The starting design is a 72-residue minibinder that lies against a flagellar basal body-associated FliL family protein from Piscirickettsia.

Target: MKKVELKESLGYLEFDPPFTLRFLDASGRYQLLRLDFALAFQPKADYPKLLSKMPEMRHEVLSAIHNFTSNELATTSGRQKLKGELLAKMRKITKPVLKGQGQIKFVLITFMVMQ

Starting design: MDTYEFEKDGKEYYLFKLTHQYAFADDEGNIFEQFDKEFVKSALSDKEKLDFLAKKVVKKYGFTPKSLKKLN

Here is the predicted structure of the unmutated complex.
Amino acid sequence: MKKVELKESLGYLEFDPPFTLRFLDASGRYQLLRLDFALAFQPKADYPKLLSKMPEMRHEVLSAIHNFTSNELATTSGRQKLKGELLAKMRKITKPVLKGQGQIKFVLITFMVMQ
Amino acid sequence: MDTYEFEKDGKEYYLFKLTHQYAFADDEGNIFEQFDKEFVKSALSDKEKLDFLAKKVVKKYGFTPKSLKKLN
């Protein structure tokens, strides 16, 4: 029986506190958005490197959300577009500290609500 | 940091332990199940809760655990 090499373990980083921001909807009323966000990355040992970029990552999440309208974020396609943009931004921010040995594998939006 | 890995048809899936929930997702971040930690019985340890949820998603989706790895 061949010995199977172990894969590098997947890590995850939860953004705490969640993101909260205000939107103007089409009727001119303010809505409050809450978004819970996490990253999945590999290898897990890169967790401290990602933490070193937390302020930049949080800023870029807010920036990315502001590129969307509340109507877009209410749809499945808008949420998927946001996830793609967030993944790309997180990869860009973290690439210098991960130096080609680690990467952000995907992102998770674990909760999103507008009130 | 306890996470279970599953496989079906060559695709990987994960059960994540987050701060307030357990989330089951594919390798593109699409979430299929979320379980509030307070909804799962409080008497169970985190390991017992994860084991219970892993069995539940295997049964619901017909996954075969490729390997039950803890992602510390």
């Amino acid at each position: 029986m061949k010995k199977v090499e172990l894969k590098e373990s997947l890590g995850y980083l939860e953004f705490d506190p969640p993101f909260t921001l205000r939107f103007l909807d089409a009727s001119g009323r303010y809505q409050l958005l809450r978004l819970d966000f996490a990253l999945a990355f590999q290898p897990k040992a890169d967790y401290p490197k990602l933490l070193s970029k937390m302020p930049e990552m949080r800023h870029e999440v807010l920036s990315a959300i502001h590129n969307f309208t509340s109507n877009e974020l209410a749809t499945t396609s808008g949420r998927q577009k946001l996830k793609g943009e967030l993944l790309a931004k997180m990869r860009k921010i973290t690439k210098p500290v991960l130096k080609g040995q680690g990467q952000i594998k995907f992102v998770l939006i674990t909760f999103m609500v507008m009130q | 940091m306890d996470t279970y890995e599953f496989e079906k048809d060559g695709k990987e899936y994960y059960l994540f332990k987050l701060t307030h929930q357990y989330a089951f997702a594919d390798d593109e971040g699409n979430i299929f199940e979320q379980f509030d930690k307070e909804f799962v019985k409080s008497a169970l340890s985190d390991k017992e809760k994860l084991d219970f949820l892993a069995k539940k998603v295997v049964k619901k989706y017909g996954f075969t655990p490729k390997s039950l790895k803890k992602l510390n």

The binder's second strand runs along the target, with Tyr14 and Phe16 against a hydrophobic patch formed by target Leu10, Tyr12, Phe106 and Leu108. Binder Thr19 hydrogen-bonds to target Glu14, and the loop from Gly29 to Ile31 reaches target Gln80, Lys83, Leu108 and Thr110. All structures and binding effects here are computed, and none has been measured.

Design 1 makes the replacements K17N+F35Y+N72P. Lys17 forms a backbone hydrogen bond with target Tyr12, while Phe35 and Asn72 have no lasting contact. How does it compare with the start?

Prediction: It binds more tightly and becomes the current lead. Asn17 keeps the backbone bond. Elsewhere, binder Asp2 gains a salt bridge to target Lys44, Phe16 reaches target Ala40, and Glu28 bonds through the backbone to target Lys83. The benefit may therefore be indirect.

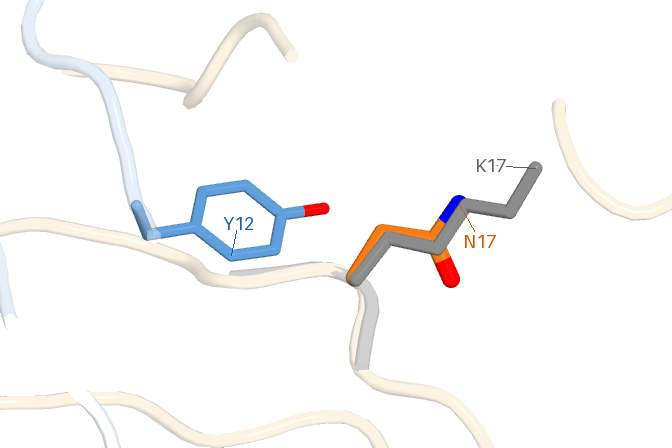
K17N beside target Tyr12, with the old side chain gray, the new one orange and target residues blue. Dashes in these pictures mark polar contacts in a single prediction; a bond that most other predictions lack is treated as absent in the text.

Design 2 applies L18G+T19H+E28L to that lead. Leu18 rests against target Tyr12, Glu14 and Thr110, Thr19 bonds to target Glu14, and Glu28 to target Lys83. What follows?

Prediction: Binding weakens. Gly18 only grazes the target, and His19 keeps the backbone bond but loses the side-chain one. Leu28 retains its bond, so the lost leucine bulk and threonine hydroxyl are the likelier causes.

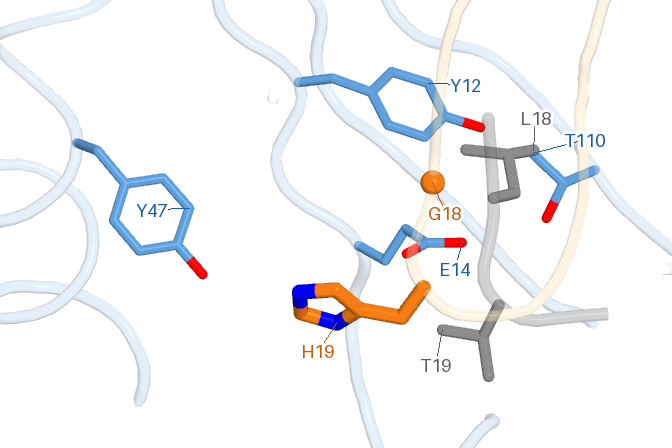
L18G and T19H with target Tyr12, Glu14, Tyr47 and Thr110.

Design 3 is T3A+F16E. Thr3 touches target Tyr12, and Phe16 sits in the hydrophobic patch. How does it fare?

Prediction: It binds far more weakly than the current lead, with no reliable placement on the target. Burying a carboxylate among nonpolar side chains is probably costly, though T3A may contribute.

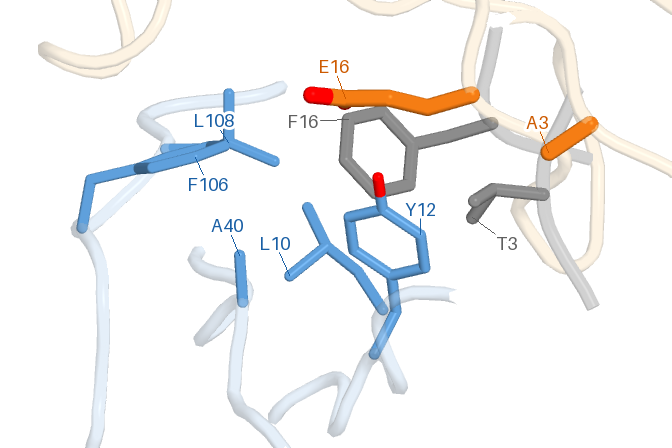
F16E and T3A with target Leu10, Tyr12, Ala40, Phe106 and Leu108.

Design 4 is M1Y+F16L+N17H. Met1 touches target Tyr12, Asn17 bonds to it, and Phe16 spans the patch. What is the effect?

Prediction: Binding is much weaker. Tyr1 makes a backbone bond to target Lys44 and His17 preserves the existing one, but Leu16 holds only target Leu108. Leucine is hydrophobic yet seems too small to replace the ring.

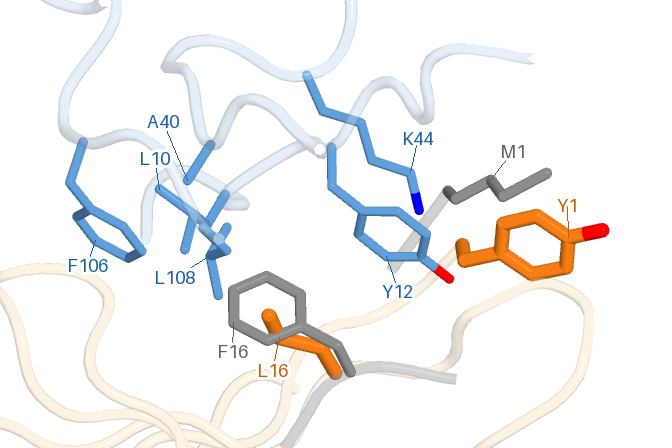
F16L and M1Y with target Leu10, Tyr12, Ala40, Lys44, Phe106 and Leu108.

Design 5 combines D2E+F16E+E28D. Asp2 pairs with target Lys44, Phe16 occupies the patch, and Glu28 bonds to target Lys83. What happens?

Prediction: This design binds far more weakly, and its position is uncertain. The other two replacements conserve charge, so suspicion again falls on Glu16.

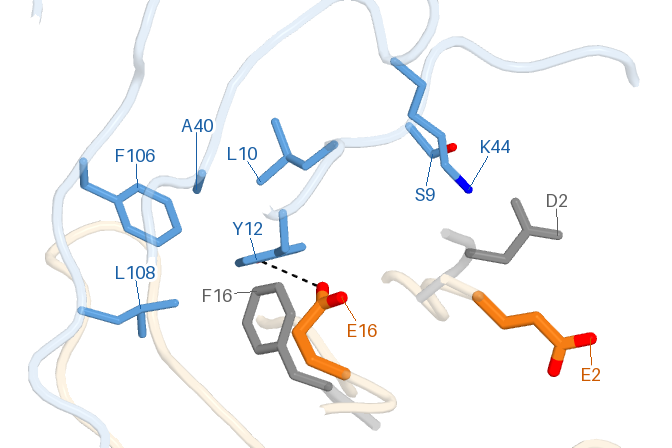
F16E and D2E with target Ser9, Leu10, Tyr12, Ala40, Lys44, Phe106 and Leu108.

Design 6 is E12D+T19V+E28Y. Binder Glu12 forms a salt bridge with target Lys7, while Thr19 and Glu28 bond to target Glu14 and Lys83. Tighter or weaker?

Prediction: Weaker than the current lead. The shorter Asp12 loses the bridge, and Tyr28 keeps its backbone bond. Val19 has threonine's shape but no hydroxyl for target Glu14, a plausible cost that this design does not isolate.

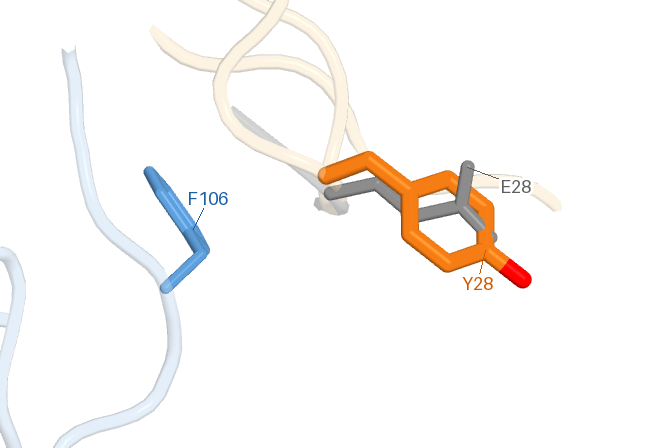
E28Y beside target Phe106.

Design 7 brings F16M+E28L+I31F. Phe16 covers the patch, Glu28 bonds to target Lys83, and Ile31 lies on target Leu108 and Thr110. Where does it land?

Prediction: It binds more weakly. Leu28 only brushes the target. Phe31 adds target Ile109, but Met16 keeps just target Tyr12 and Leu108, suggesting that a flexible chain fills the patch less well than a ring.

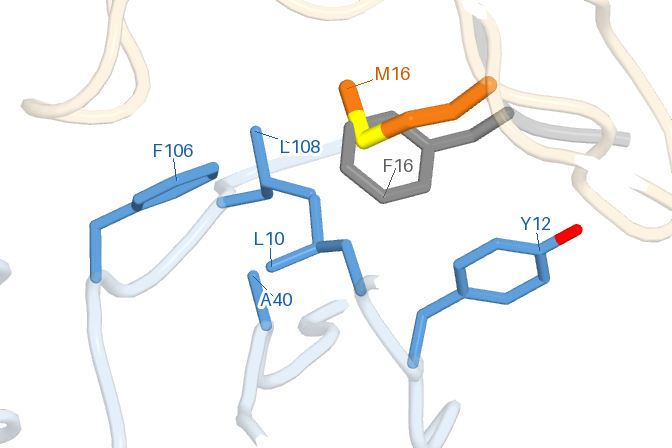
F16M with target Leu10, Tyr12, Ala40, Phe106 and Leu108.

Design 8 is Y14M+D26N+N30F. Binder Tyr14 meets target Leu10 and Phe106, Asp26 skims target Phe106, and Asn30 hydrogen-bonds to target Gln80 and Lys83. How does binding respond?

Prediction: It becomes far weaker. Met14 and Asn26 keep their predecessors' partners, whereas Phe30 cannot make asparagine's side-chain bonds. That is the most visible loss, although the missing Tyr14 ring could also matter.

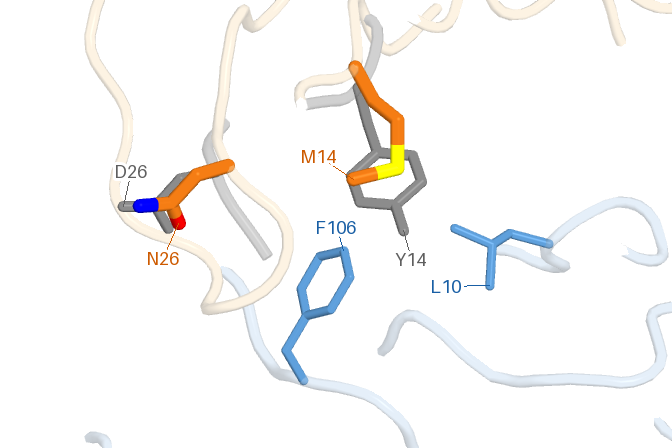
Y14M and D26N with target Leu10 and Phe106.

Design 9 is D2V+L68I. Asp2 bridges to target Lys44, and Leu68 grazes target Leu6. What results?

Prediction: It binds about as tightly as the current lead, which stays. Neither new residue holds a contact, so the salt bridge appears dispensable.

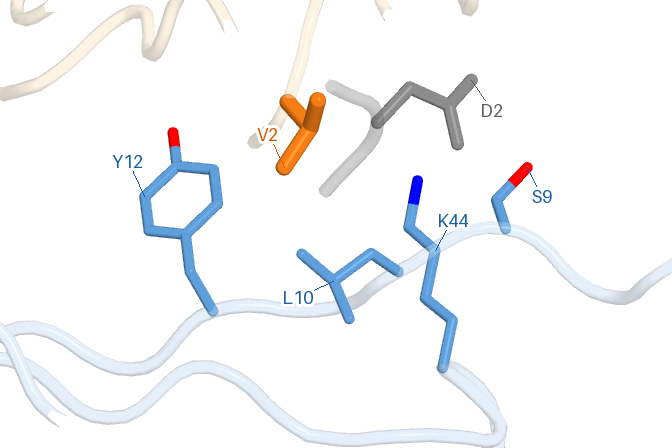
D2V with target Ser9, Leu10, Tyr12 and Lys44.

Design 10 is T3I+E12Q+A43G. Thr3 touches target Tyr12, Glu12 pairs with target Lys7, and Ala43 has no regular partner. How does it compare?

Prediction: Binding tightens, and this becomes the current lead. The binder shifts, Ile3 meets target Leu10 as well as Tyr12, and Met1 reaches target Gly11. Added hydrophobic contact probably outweighs the lost salt bridges to target Lys7 and Lys44.

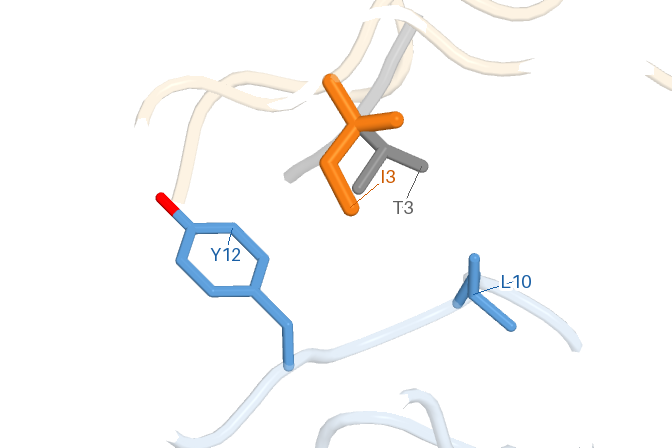
T3I with target Leu10 and Tyr12.

Design 11 adds E28Q+L50F to the new lead. Glu28 has its backbone bond to target Lys83, while Leu50, in the binder's helix, makes no persistent contact. What is the outcome?

Prediction: The design binds more tightly and takes over as the current lead. Gln28 only skims target Lys83, Phe106 and Val107, and Phe50 gains no partner. The binder shifts again, giving Asp2 a backbone bond to target Tyr12, but the contacts do not show which replacement helps.

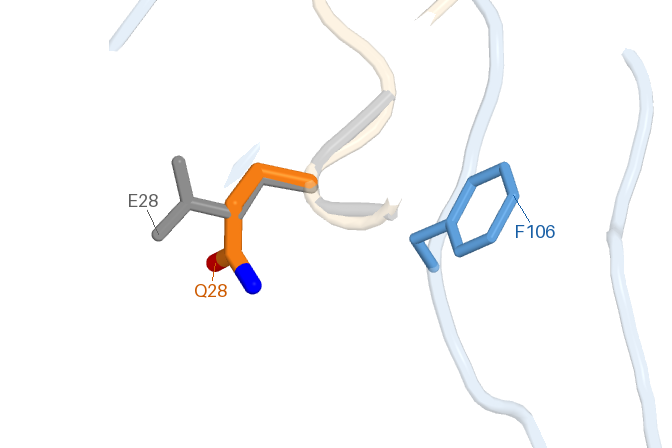
E28Q beside target Phe106.

Design 12 is D2K+Y14F+A54M. Asp2 now bonds to target Tyr12, binder Tyr14 lies against target Leu10 and Phe106, and Ala54 has no partner. What do these replacements do?

Prediction: They weaken binding. Phe14 keeps the same neighbours and Met54 gains none, but Lys2 loses the backbone bond. Binder Pro72 also slips from a contact it has acquired with target Ser9.

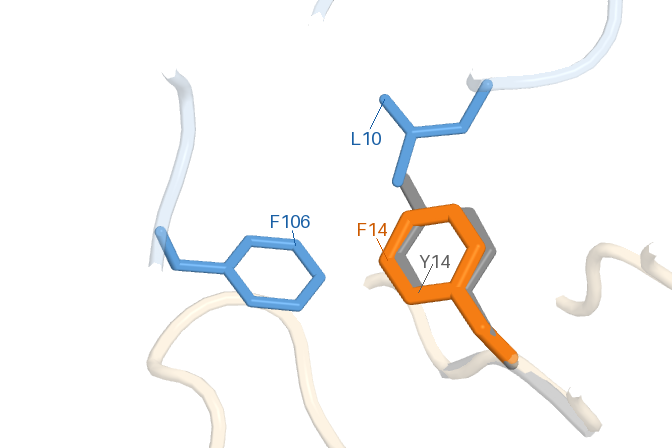
Y14F with target Leu10 and Phe106.

Design 13 is D2K+Y14F+D36P. Asp2 and Tyr14 start with those same contacts, and Asp36 has no stable one. How does this combination do?

Prediction: It too binds more weakly than the current lead. The bond at position 2 goes again, and Pro72 loses target Ser9 and Lys44. The shared D2K+Y14F pair is probably responsible, though lysine's charge and the missing hydroxyl remain untested separately.

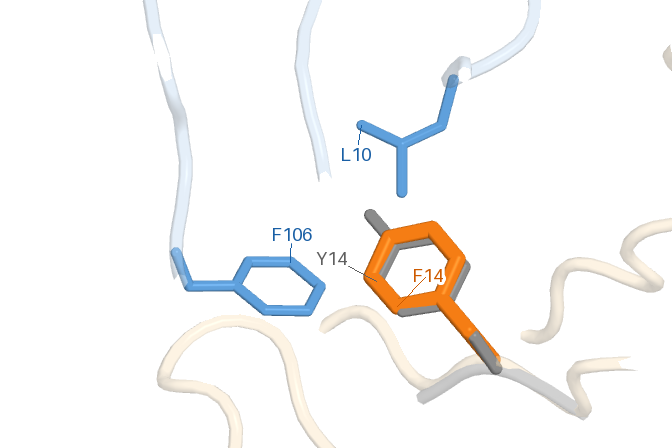
Y14F beside target Leu10 and Phe106.

Design 14 is D2Y+F16H+D26M. Asp2 bonds to target Tyr12, Phe16 fills the patch, and Asp26 brushes target Phe106. What is expected?

Prediction: Much weaker binding, with no dependable arrangement of the complex. Histidine offers a ring, but a smaller, more polar one that likely suits the patch poorly. The other replacements may share the blame.

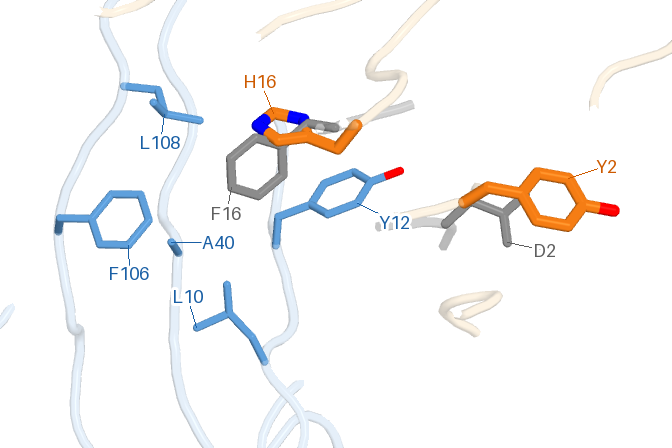
F16H and D2Y, laid onto the earlier design's pose, with target Leu10, Tyr12, Ala40, Phe106 and Leu108.

Design 15 is I3T+A25P+D27N. Ile3 covers target Leu10, Gly11 and Tyr12, while Ala25 grazes target Leu108 and Asp27 skims target Lys105 and Phe106. What changes?

Prediction: Binding is far weaker, and the binder cannot be placed reliably. Earlier leads tolerated Thr3, so reversion alone seems insufficient. Pro25 may distort its strand, since proline lacks the backbone NH used in strand pairing.

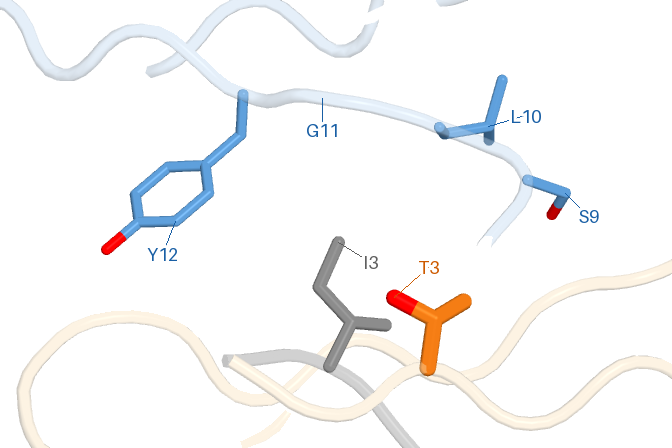
I3T with target Ser9, Leu10, Gly11 and Tyr12.

Design 16 is D2V+Q21L+I31T. Asp2 bonds to target Tyr12, Gln21 to the backbone of target Thr110, and Ile31 rests on target Leu108 and Thr110. How does it measure up?

Prediction: It binds more weakly. Val2 loses the backbone bond, Leu21 trades a hydrogen bond for nonpolar contact, and the smaller Thr31 only grazes target Leu108 and Ile109. Any of these could contribute.

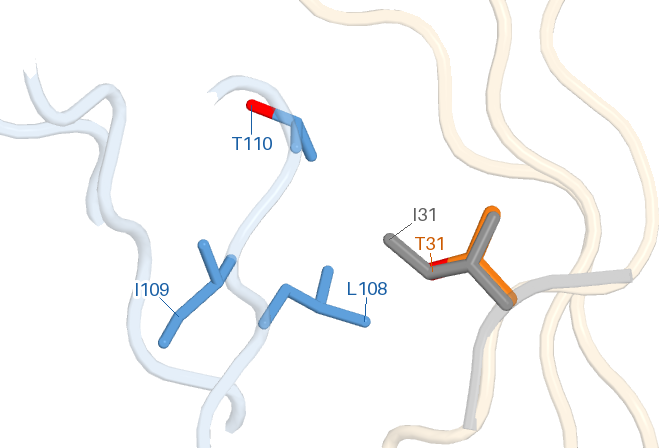
I31T with target Leu108, Ile109 and Thr110.

Design 11 is the best overall, carrying T3I+E12Q+K17N+E28Q+F35Y+A43G+L50F+N72P. It is predicted to bind far more tightly than the start, with a confidently modelled interface.

Final design: MDIYEFEKDGKQYYLFNLTHQYAFADDQGNIFEQYDKEFVKSGLSDKEKFDFLAKKVVKKYGFTPKSLKKLP

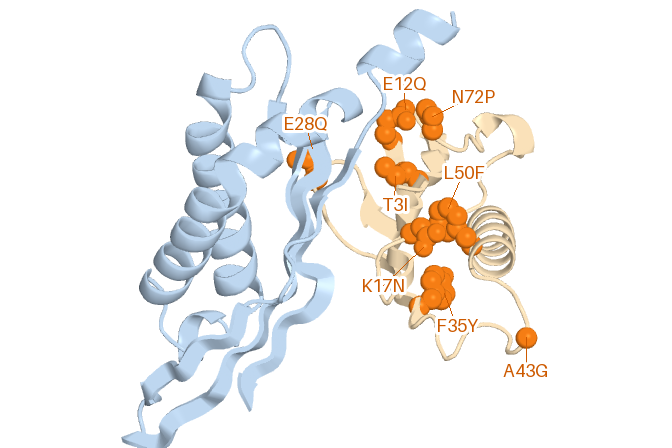
The final complex, with the target pale blue, the binder pale orange and side chains that differ from the start as orange spheres.

The predictions favor a binder that covers the patch at target Leu10, Tyr12, Phe106 and Leu108, with phenylalanine at binder position 16 and tyrosine at 14, flanked by hydrophobic Ile3, Leu18 and Ile31. Around this core, they favor backbone bonds from binder positions 2 and 17 to target Tyr12, and hydrogen-bonding side chains: Thr19 for target Glu14, Asn30 for target Lys83, and Gln21 and Gln34 for the backbone of target Thr110. Salt bridges to target Lys7 and Lys44 appear optional.

Because replacements came in groups, these assignments are inferences. The predictions argue most consistently against charged, polar or nonaromatic side chains at position 16, and also against shrinking Leu18 or Ile31, stripping polar groups from Thr19 or Asn30, and placing proline at position 25.